The target is an SRPBCC family protein from Bacteroidota.

Target sequence: MKSVITTMTINAPSDKVWGVIAKANGLEKWFSAIEKCELDGPAGPGAKRVCTTFQGNVLEETILAVDNDAMVFQYSIDRQDMLPTKDVLGTIHVTRLSDSETNVTWLANYNLLDQSMEQVVSSALDQLYQGGIKGIEDLINN

Starting nanobody, numbered sequentially rather than by an antibody scheme: QVQLQESGGGLVQAGGSLRLSCAASGNSFFLLGMGWYRQAPGKEREFVAAINWSDSTNYADSVKGRFTISRDNAKNTVYLQMNSLKPEDTAVYYCASRFGIYWGQGTQVTVSS

Predicted starting complex, target first:
């Protein structure tokens, strides 16, 4: 089991940041790799999310937790062909730092299909998550 | 520090062929996969083709059957073989890494009628 943890502070109120994450859809508006994203039903445990990248990859996901009090969002990636990974669990935790600053932590847990790609996968995920968190900041402030 | 350099662009008559190359340097990020994109004047950049870490491929509908993406991992190079070229294929062609993190400077392809 491998992990990647990306943490960034962004200039946005935590309730707005959490609102973008907790609705579980709309990733195409802030996550630059995603062309289209569809959520089947209300955002909550058991909901299915299907996203398509600009390179034609399909990600099939299940929402596992949406905890508004803790501001914790958790999902699994059930099927994907973008990376040599399986058993992927994603967790996003939002923490208020001030009225105008928010800490966002994006954690991935996963197994590798190819152990020789460990470093490149961890680097790619960290860069992807940094871009995603920045994209949330840009969506809120622009 | 990944650097991507495209080559092989040029002027070609409709119906002709070109082979684009994109050499990657810096690290093994190339192994996750690469893609080709194009941008015609006044238009948004559009997806052309991608090759994944497992060498599976995806193509835009407008190029399926005419373009082939391939790579040589020993040379850190991705290729785009473009056959049966049409004037609407005229664009600057860019290679990019997985997720669009790294981009090349582009190579011009011009297809005359």
């Amino acid at each position: 089991m491998k992990s990647v943890i990306t943490t960034m502070t962004i200039n946005a109120p935590s309730d707005k940041v959490w609102g973008v994450i907790a609705k579980a859809n709309g990733l195409e508006k802030w996550f630059s790799a995603i062309e289209k994203c569809e959520l089947d039903g209300p955002a909550g445990p058991g909901a299915k999310r299907v996203c398509t990248t600009f390179q034609g990859n399909v990600l099939e996901e299940t929402i596992l937790a949406v905890d508004n009090d803790a501001m914790v969002f958790q999902y699994s990636i059930d099927r994907q062909d973008m990376l040599p990974t399986k058993d992927v669990l994603g967790t996003i935790h939002v923490t208020r730092l001030s009225d105008s600053e928010t800490n966002v932590t994006w954690l991935a847990n996963y197994n590798l299909l190819d152990q020789s790609m460990e470093q490149v996968v961890s680097s790619a995920l960290d860069q992807l998550y940094q871009g995603g968190i920045k994209g949330i900041e840009d969506l809120i402030n622009n | 520090q990944v650097q991507l350099q495209e080559s092989g662009g040029g002027l070609v008559q409709a119906g002709g062929s070109l082979r684009l190359s994109c050499a990657a340097s810096g690290n093994s990020f190339f192994l996750l996969g690469m893609g080709w994109y194009r941008q015609a004047p006044g238009k948004e950049r559009e997806f052309v083709a991608a090759i994944n870490w497992s060498d599976s491929t995806n193509y835009a509908d407008s190029v399926k059957g005419r373009f082939t993406i391939s790579r040589d991992n020993a040379k850190n190079t991705v290729y785009l073989q473009m056959n049966s070229l049409k004037p609407e294929d005229t664009a600057v062609y860019y290679c990019a890494s997985r997720f669009g993190i790294y981009w090349g400077q582009g190579t011009q392809v011009t297809v005359s009628s």

All structures and binding outcomes described here were computed, and none was measured.

The first design, N52I/W53L in the binder's CDR2, was predicted to bind far more weakly than the starting nanobody, and no reliable complex emerged. N52 had only grazed target D81, but W53 had hydrogen-bonded to the backbone of target D81 and L83 while resting against L83, P84 and L113. Leucine lacks both the broad ring and the NH donor of tryptophan, so that loss was the likelier cause. The starting nanobody remained the parent sequence, the best so far and the base for the next change.

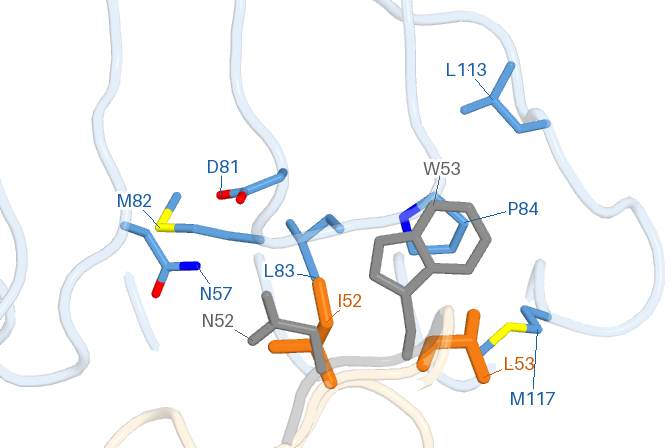
N52I/W53L laid onto the earlier pose near target D81, L83 and P84, with old side chains gray, new ones orange and target residues blue. Each close-up shows one of several predicted models, with close polar atoms joined by dashes; the description keeps to bonds found in a majority of the models.

N52Y/N58H left predicted binding about where it was. Binder Y52 reached target N57 and D81 and hydrogen-bonded to the backbone of Q55. Binder N58 had bonded to that backbone too, whereas H58 simply lay against target G56. A gain at one position may have offset a loss at the other, and neither change was kept.

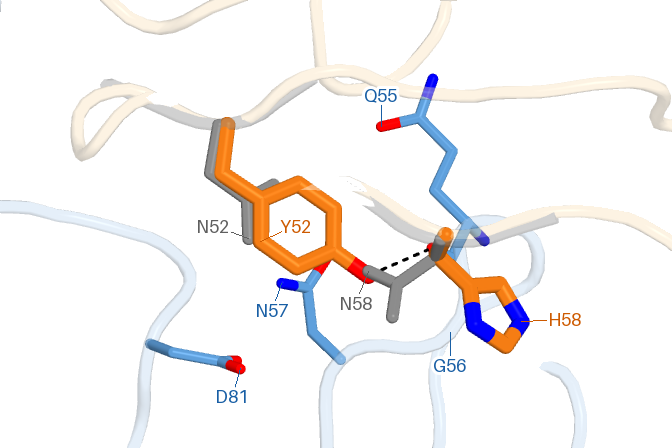
N52Y/N58H beside target Q55, G56, N57 and D81.

With L32D/Y102W, the nanobody was expected to be a much weaker binder and had no dependable pose. L32, in CDR1, had sat in a hydrophobic patch formed by target L83, P84, M117 and V120, where burying a charged aspartate would probably be costly. The CDR3 change also removed the hydroxyl of Y102, a residue that had hydrogen-bonded to target Q127. The pair was discarded.

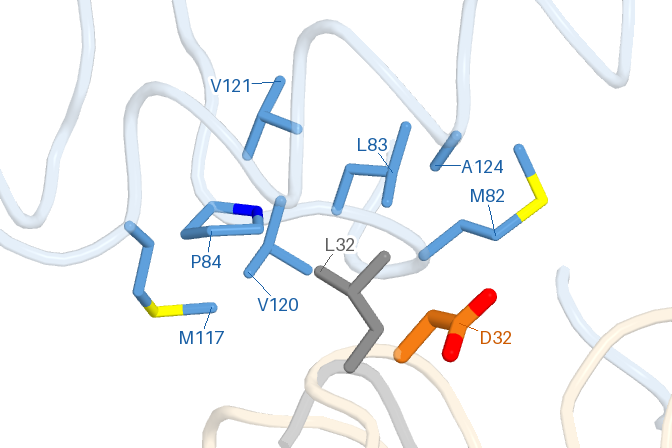
L32D among target L83, P84, M117 and V120.

N52S/I101R was predicted to bind about as well as the parent sequence. Binder I101 had only brushed target Q127, while R101 hydrogen-bonded to the backbone of target S32 and lay against F54. Binder S52 made no lasting contact. Elsewhere, binder F29 and F99 gained contacts on a target helix, but F47 and A50 left target Q55, and W53 lost its bond to D81. Contacts seemed to have been traded without net benefit, and the parent sequence stayed.

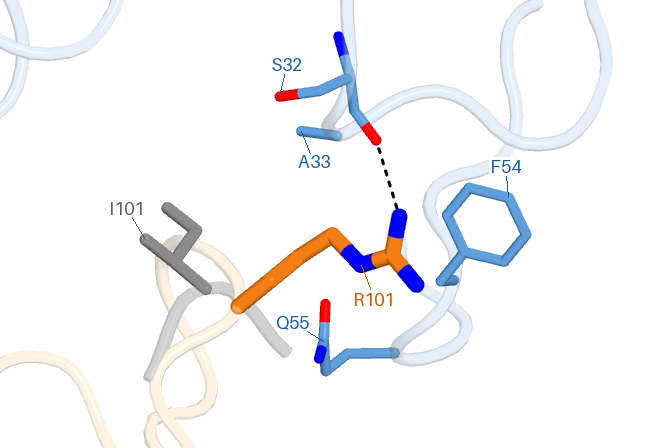
I101R near target S32 and F54, with the old binder laid onto the new pose.

N52F/R98Q was predicted to bind more tightly. Binder F52 packed against target N57, and in CDR3, Q98 exchanged the arginine's hydrogen bonds with target Q55 and N57 for one to the backbone of M82. A neutral amide may be easier to bury beside a hydrophobic loop than a charged arginine, although the two contributions could not be separated. This design became the parent sequence.

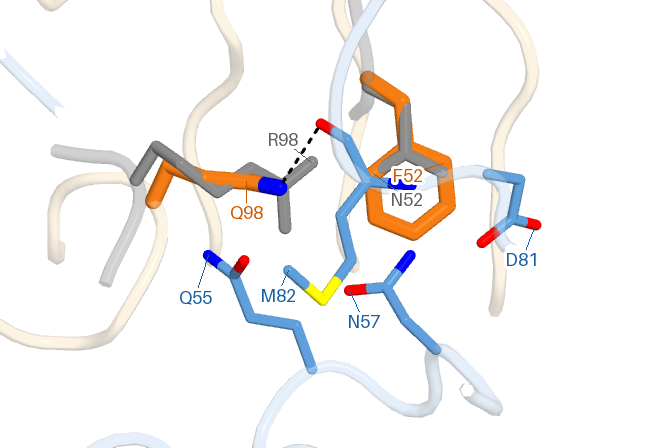
N52F/R98Q with target Q55, N57, D81 and M82.

Next came S28N/F52P, which was predicted to bind worse. Binder residue 28 touched target V120 both before and after, but P52 gave up the phenylalanine's contact with target N57 and barely reached D81. Proline also restricts the backbone, and here it may have strained the loop immediately before W53. The parent sequence kept S28 and F52.

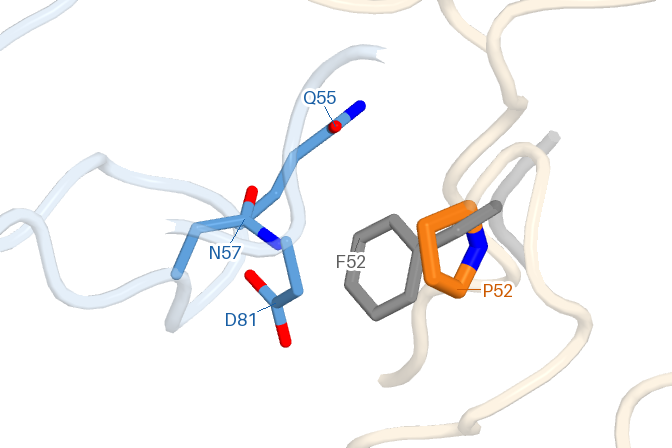
F52P near target Q55, N57 and D81.

For F52S/W53M, the prediction was far weaker binding, with no trustworthy placement on the target. Binder F52 lost the ring that had met target N57, but serine had been tolerated there in N52S/I101R, so suspicion fell mainly on W53M. Flexible methionine could hardly reproduce the tryptophan's flat surface against target L83, P84, L113 and M117, or its hydrogen bonding to the backbone. Both changes were dropped.

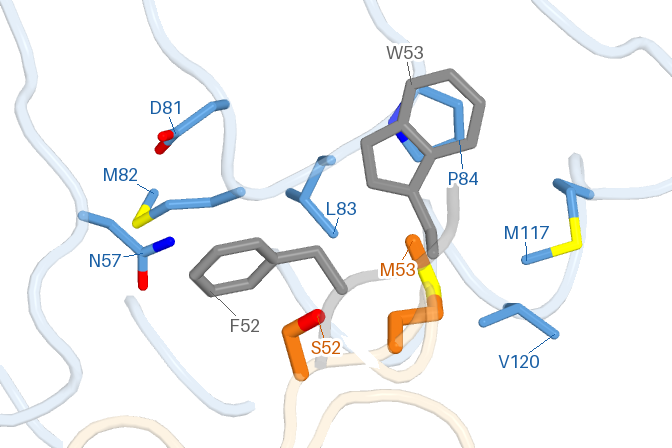
F52S/W53M beside target N57, D81, L83, P84 and M117.

N58V/F99H was expected to be a far weaker binder, and the model could not settle on a complex. Valine has no polar group to replace the bond from binder N58 to the backbone of target Q55. Binder F99 had nestled among target A33, M82, L83 and L128, a nonpolar pocket that probably suits histidine poorly. Either change could have contributed, and neither was retained.

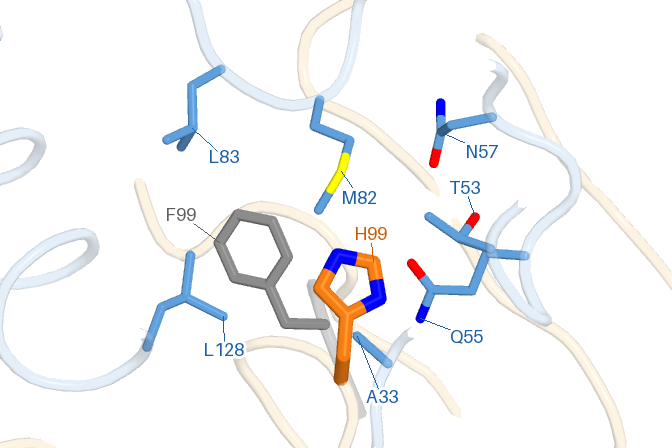
F99H among target A33, M82, L83 and L128.

Predicted binding was essentially unchanged by S28G/F99Y. Binder G28, lacking a side chain, scarcely touched target V120. Y99 stayed against target M82 and added a hydrogen bond to its backbone, but lost the contacts with A33, L83 and L128. The new polar bond may only have repaid the lost hydrophobic packing, so the parent sequence was left as it was.

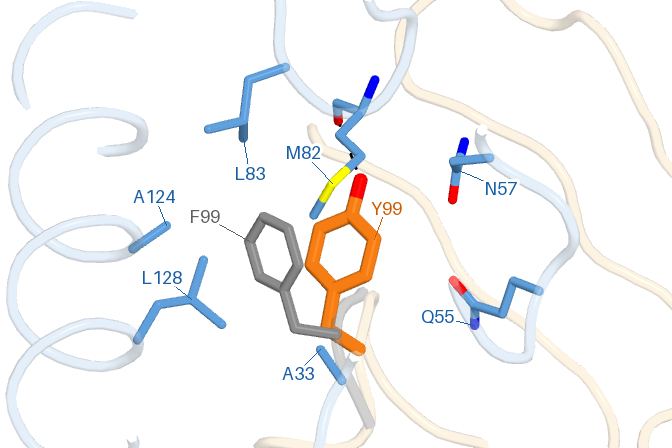
F99Y with target A33, M82, L83 and L128.

The CDR1 pair F29I/L32F was predicted to bind much worse and yielded no credible pose. Binder F29 had rested on target A124, which the shorter isoleucine might not reach as well. Phenylalanine kept binder position 32 hydrophobic, but its rigid ring may have been too bulky for the space between target L83, P84, M117 and V120. The pair was set aside.

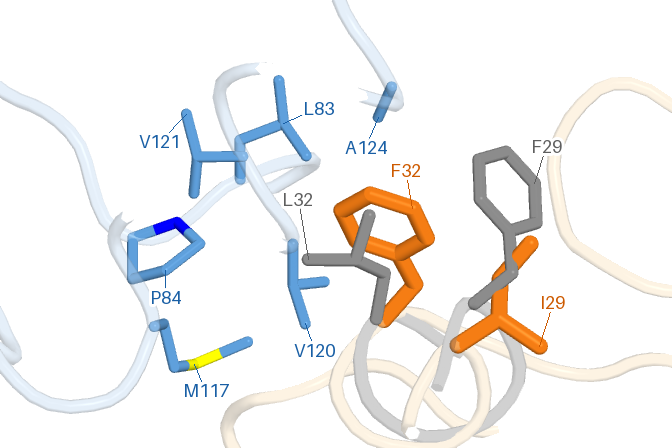
F29I/L32F facing target L83, P84, M117, V120 and A124.

L32M/Y102L was also predicted to bind far more weakly. Binder M32 still met target L83, M117 and V120 but no longer P84, while L102 lost the tyrosine's hydrogen bond to target Q127 and found no steady partner. These modest-looking losses suggested that the branched shape of leucine, the polar bond, or both mattered considerably. The parent sequence retained L32 and Y102.

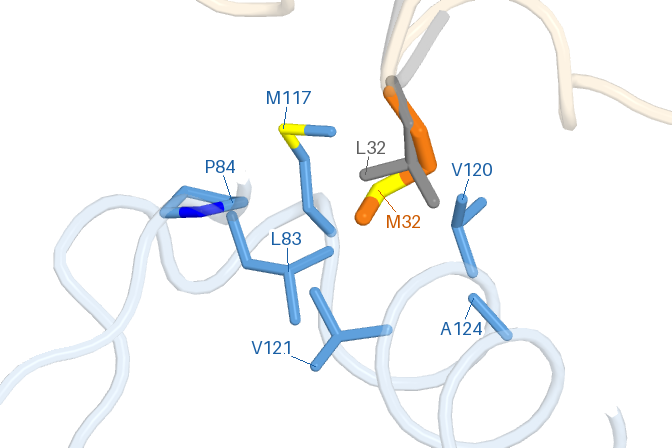
L32M against target L83, P84, M117 and V120.

S28E/I101E gave what was expected to be a stronger binder. Binder E28 only skimmed target V120, against which the serine had packed, and E101 stayed as marginal to target Q127 as the isoleucine had been. The contacts did not explain the gain, although glutamate is generally comfortable at exposed edges, where it can stay hydrated. Both changes joined F52 and Q98 in the new parent sequence.

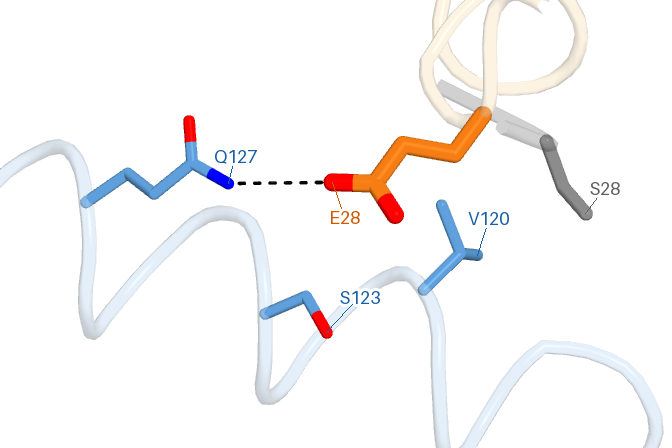
S28E near target V120, S123 and Q127.

With L32P/N58P, predicted binding became far weaker, and no convincing complex formed. Proline at binder position 32 could not extend like leucine toward target L83, P84, M117 and V120, and at position 58 it offered no donor for the backbone of target Q55. The prolines may also have distorted their loops. Neither was carried forward.

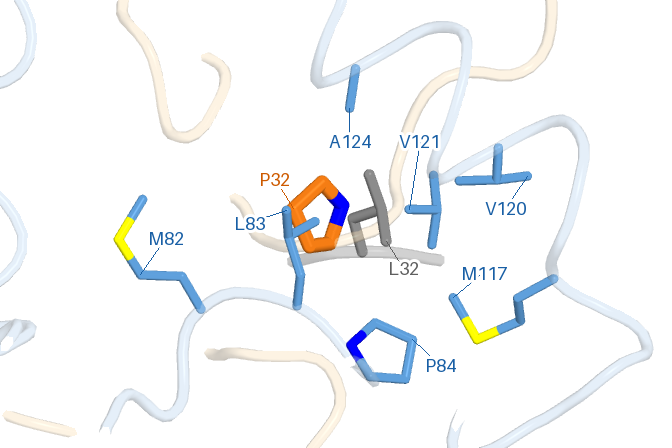
L32P beside target L83, P84, M117 and V120.

L31N/N58S was predicted to bind more weakly than the parent sequence. Binder residue 31 remained at the fringe of target M117, and S58 preserved the hydrogen bond to the backbone of target Q55. However, binder W53 lost its bond to the backbone of target L83. One of the changes may have nudged the tryptophan indirectly, and the design was not kept.

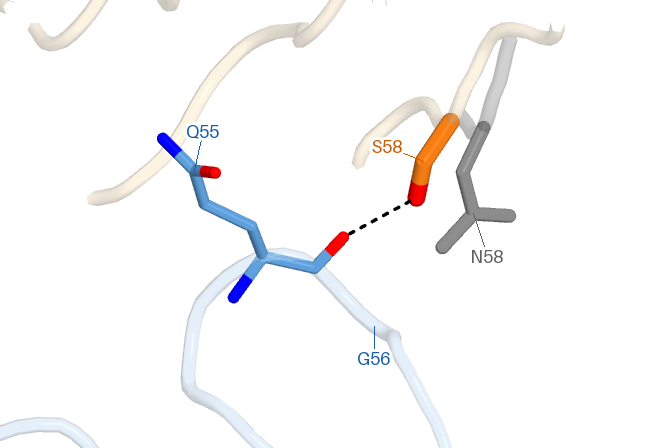
N58S next to target Q55 and G56.

G35T/F99M made no real difference to predicted binding. Binder T35 packed against target Q55, which the glycine had hardly reached. M99 held on to target M82 and L128 but lost L83. A flexible nonpolar chain thus appeared able to stand in for the ring, perhaps with help from the threonine, and the parent sequence stayed the same.

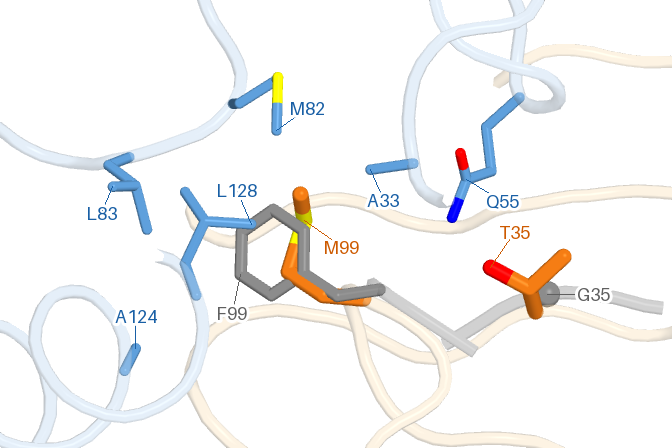
G35T/F99M with target Q55, M82, L83 and L128.

L31S/F52M was predicted to bind better. Binder S31 lightly touched target M117 and V120, where the leucine had only grazed M117. M52 made glancing contact with target N57 and D81, whereas the phenylalanine had packed against Q55 and N57. The contacts offered no clear reason for the improvement, but they suggested that close packing at binder position 52 was dispensable. Both changes were kept.

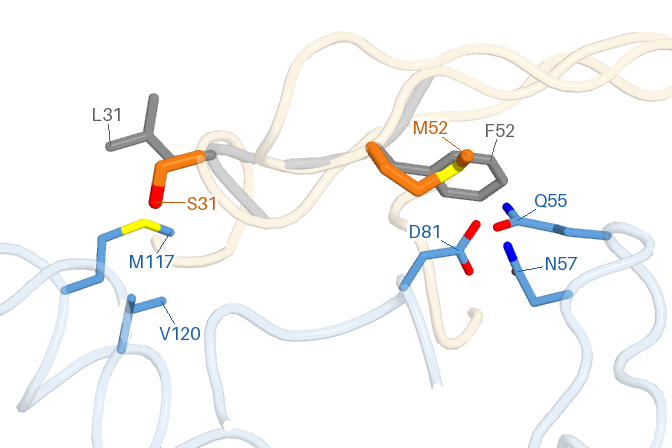
L31S/F52M near target Q55, N57, D81, M117 and V120.

That design was the best overall. It carried S28E, L31S, N52M, R98Q and I101E, had a confidently modelled interface, and was predicted to bind far more tightly than the starting nanobody.

Final sequence: QVQLQESGGGLVQAGGSLRLSCAASGNEFFSLGMGWYRQAPGKEREFVAAIMWSDSTNYADSVKGRFTISRDNAKNTVYLQMNSLKPEDTAVYYCASQFGEYWGQGTQVTVSS

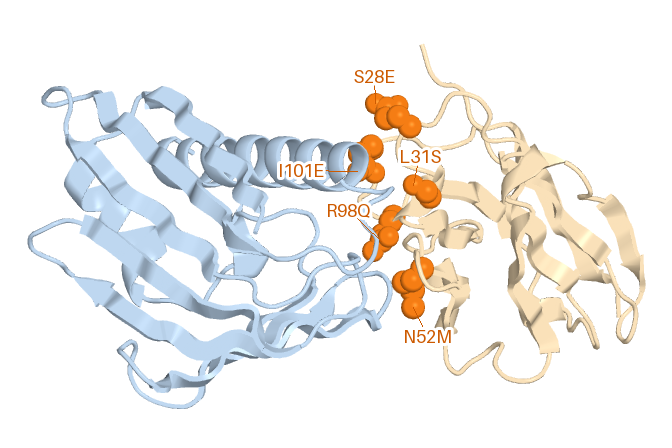
The final complex, with the target pale blue, the binder pale orange and the side chains that differ from the start as orange spheres.

Against this target, the predictions favored a hydrophobic core bordered by neutral hydrogen bonds. Binder L32 covered target L83, P84, M117 and V120, and W53 shared that patch while bonding to the backbone of D81 and L83. Every design that replaced either was predicted to bind far worse, though each also carried a second change. Binder F99 filled the pocket of target M82, L83 and L128, where tyrosine and methionine were tolerated, and F29 lay along target S123, A124 and Q127. Target Q55 was held by hydrogen bonds from binder Y37, N58 and the backbone of Q98, and by packing from F47 and A50. Q98 also bonded to the backbone of target M82.

The predicted gains came from changes around that core, always in pairs: glutamine at binder position 98 with phenylalanine at 52, glutamates at 28 and 101, and serine at 31 with methionine at 52. The predictions argued against charge or altered shape at 32, a smaller side chain at 53, and proline at 32, 52 or 58. They also advised caution with F29I, N58V, F99H and replacements of Y102, whose effects were never isolated. They favored preserving the central side chains and varying the rim, without assuming that an added contact would improve binding.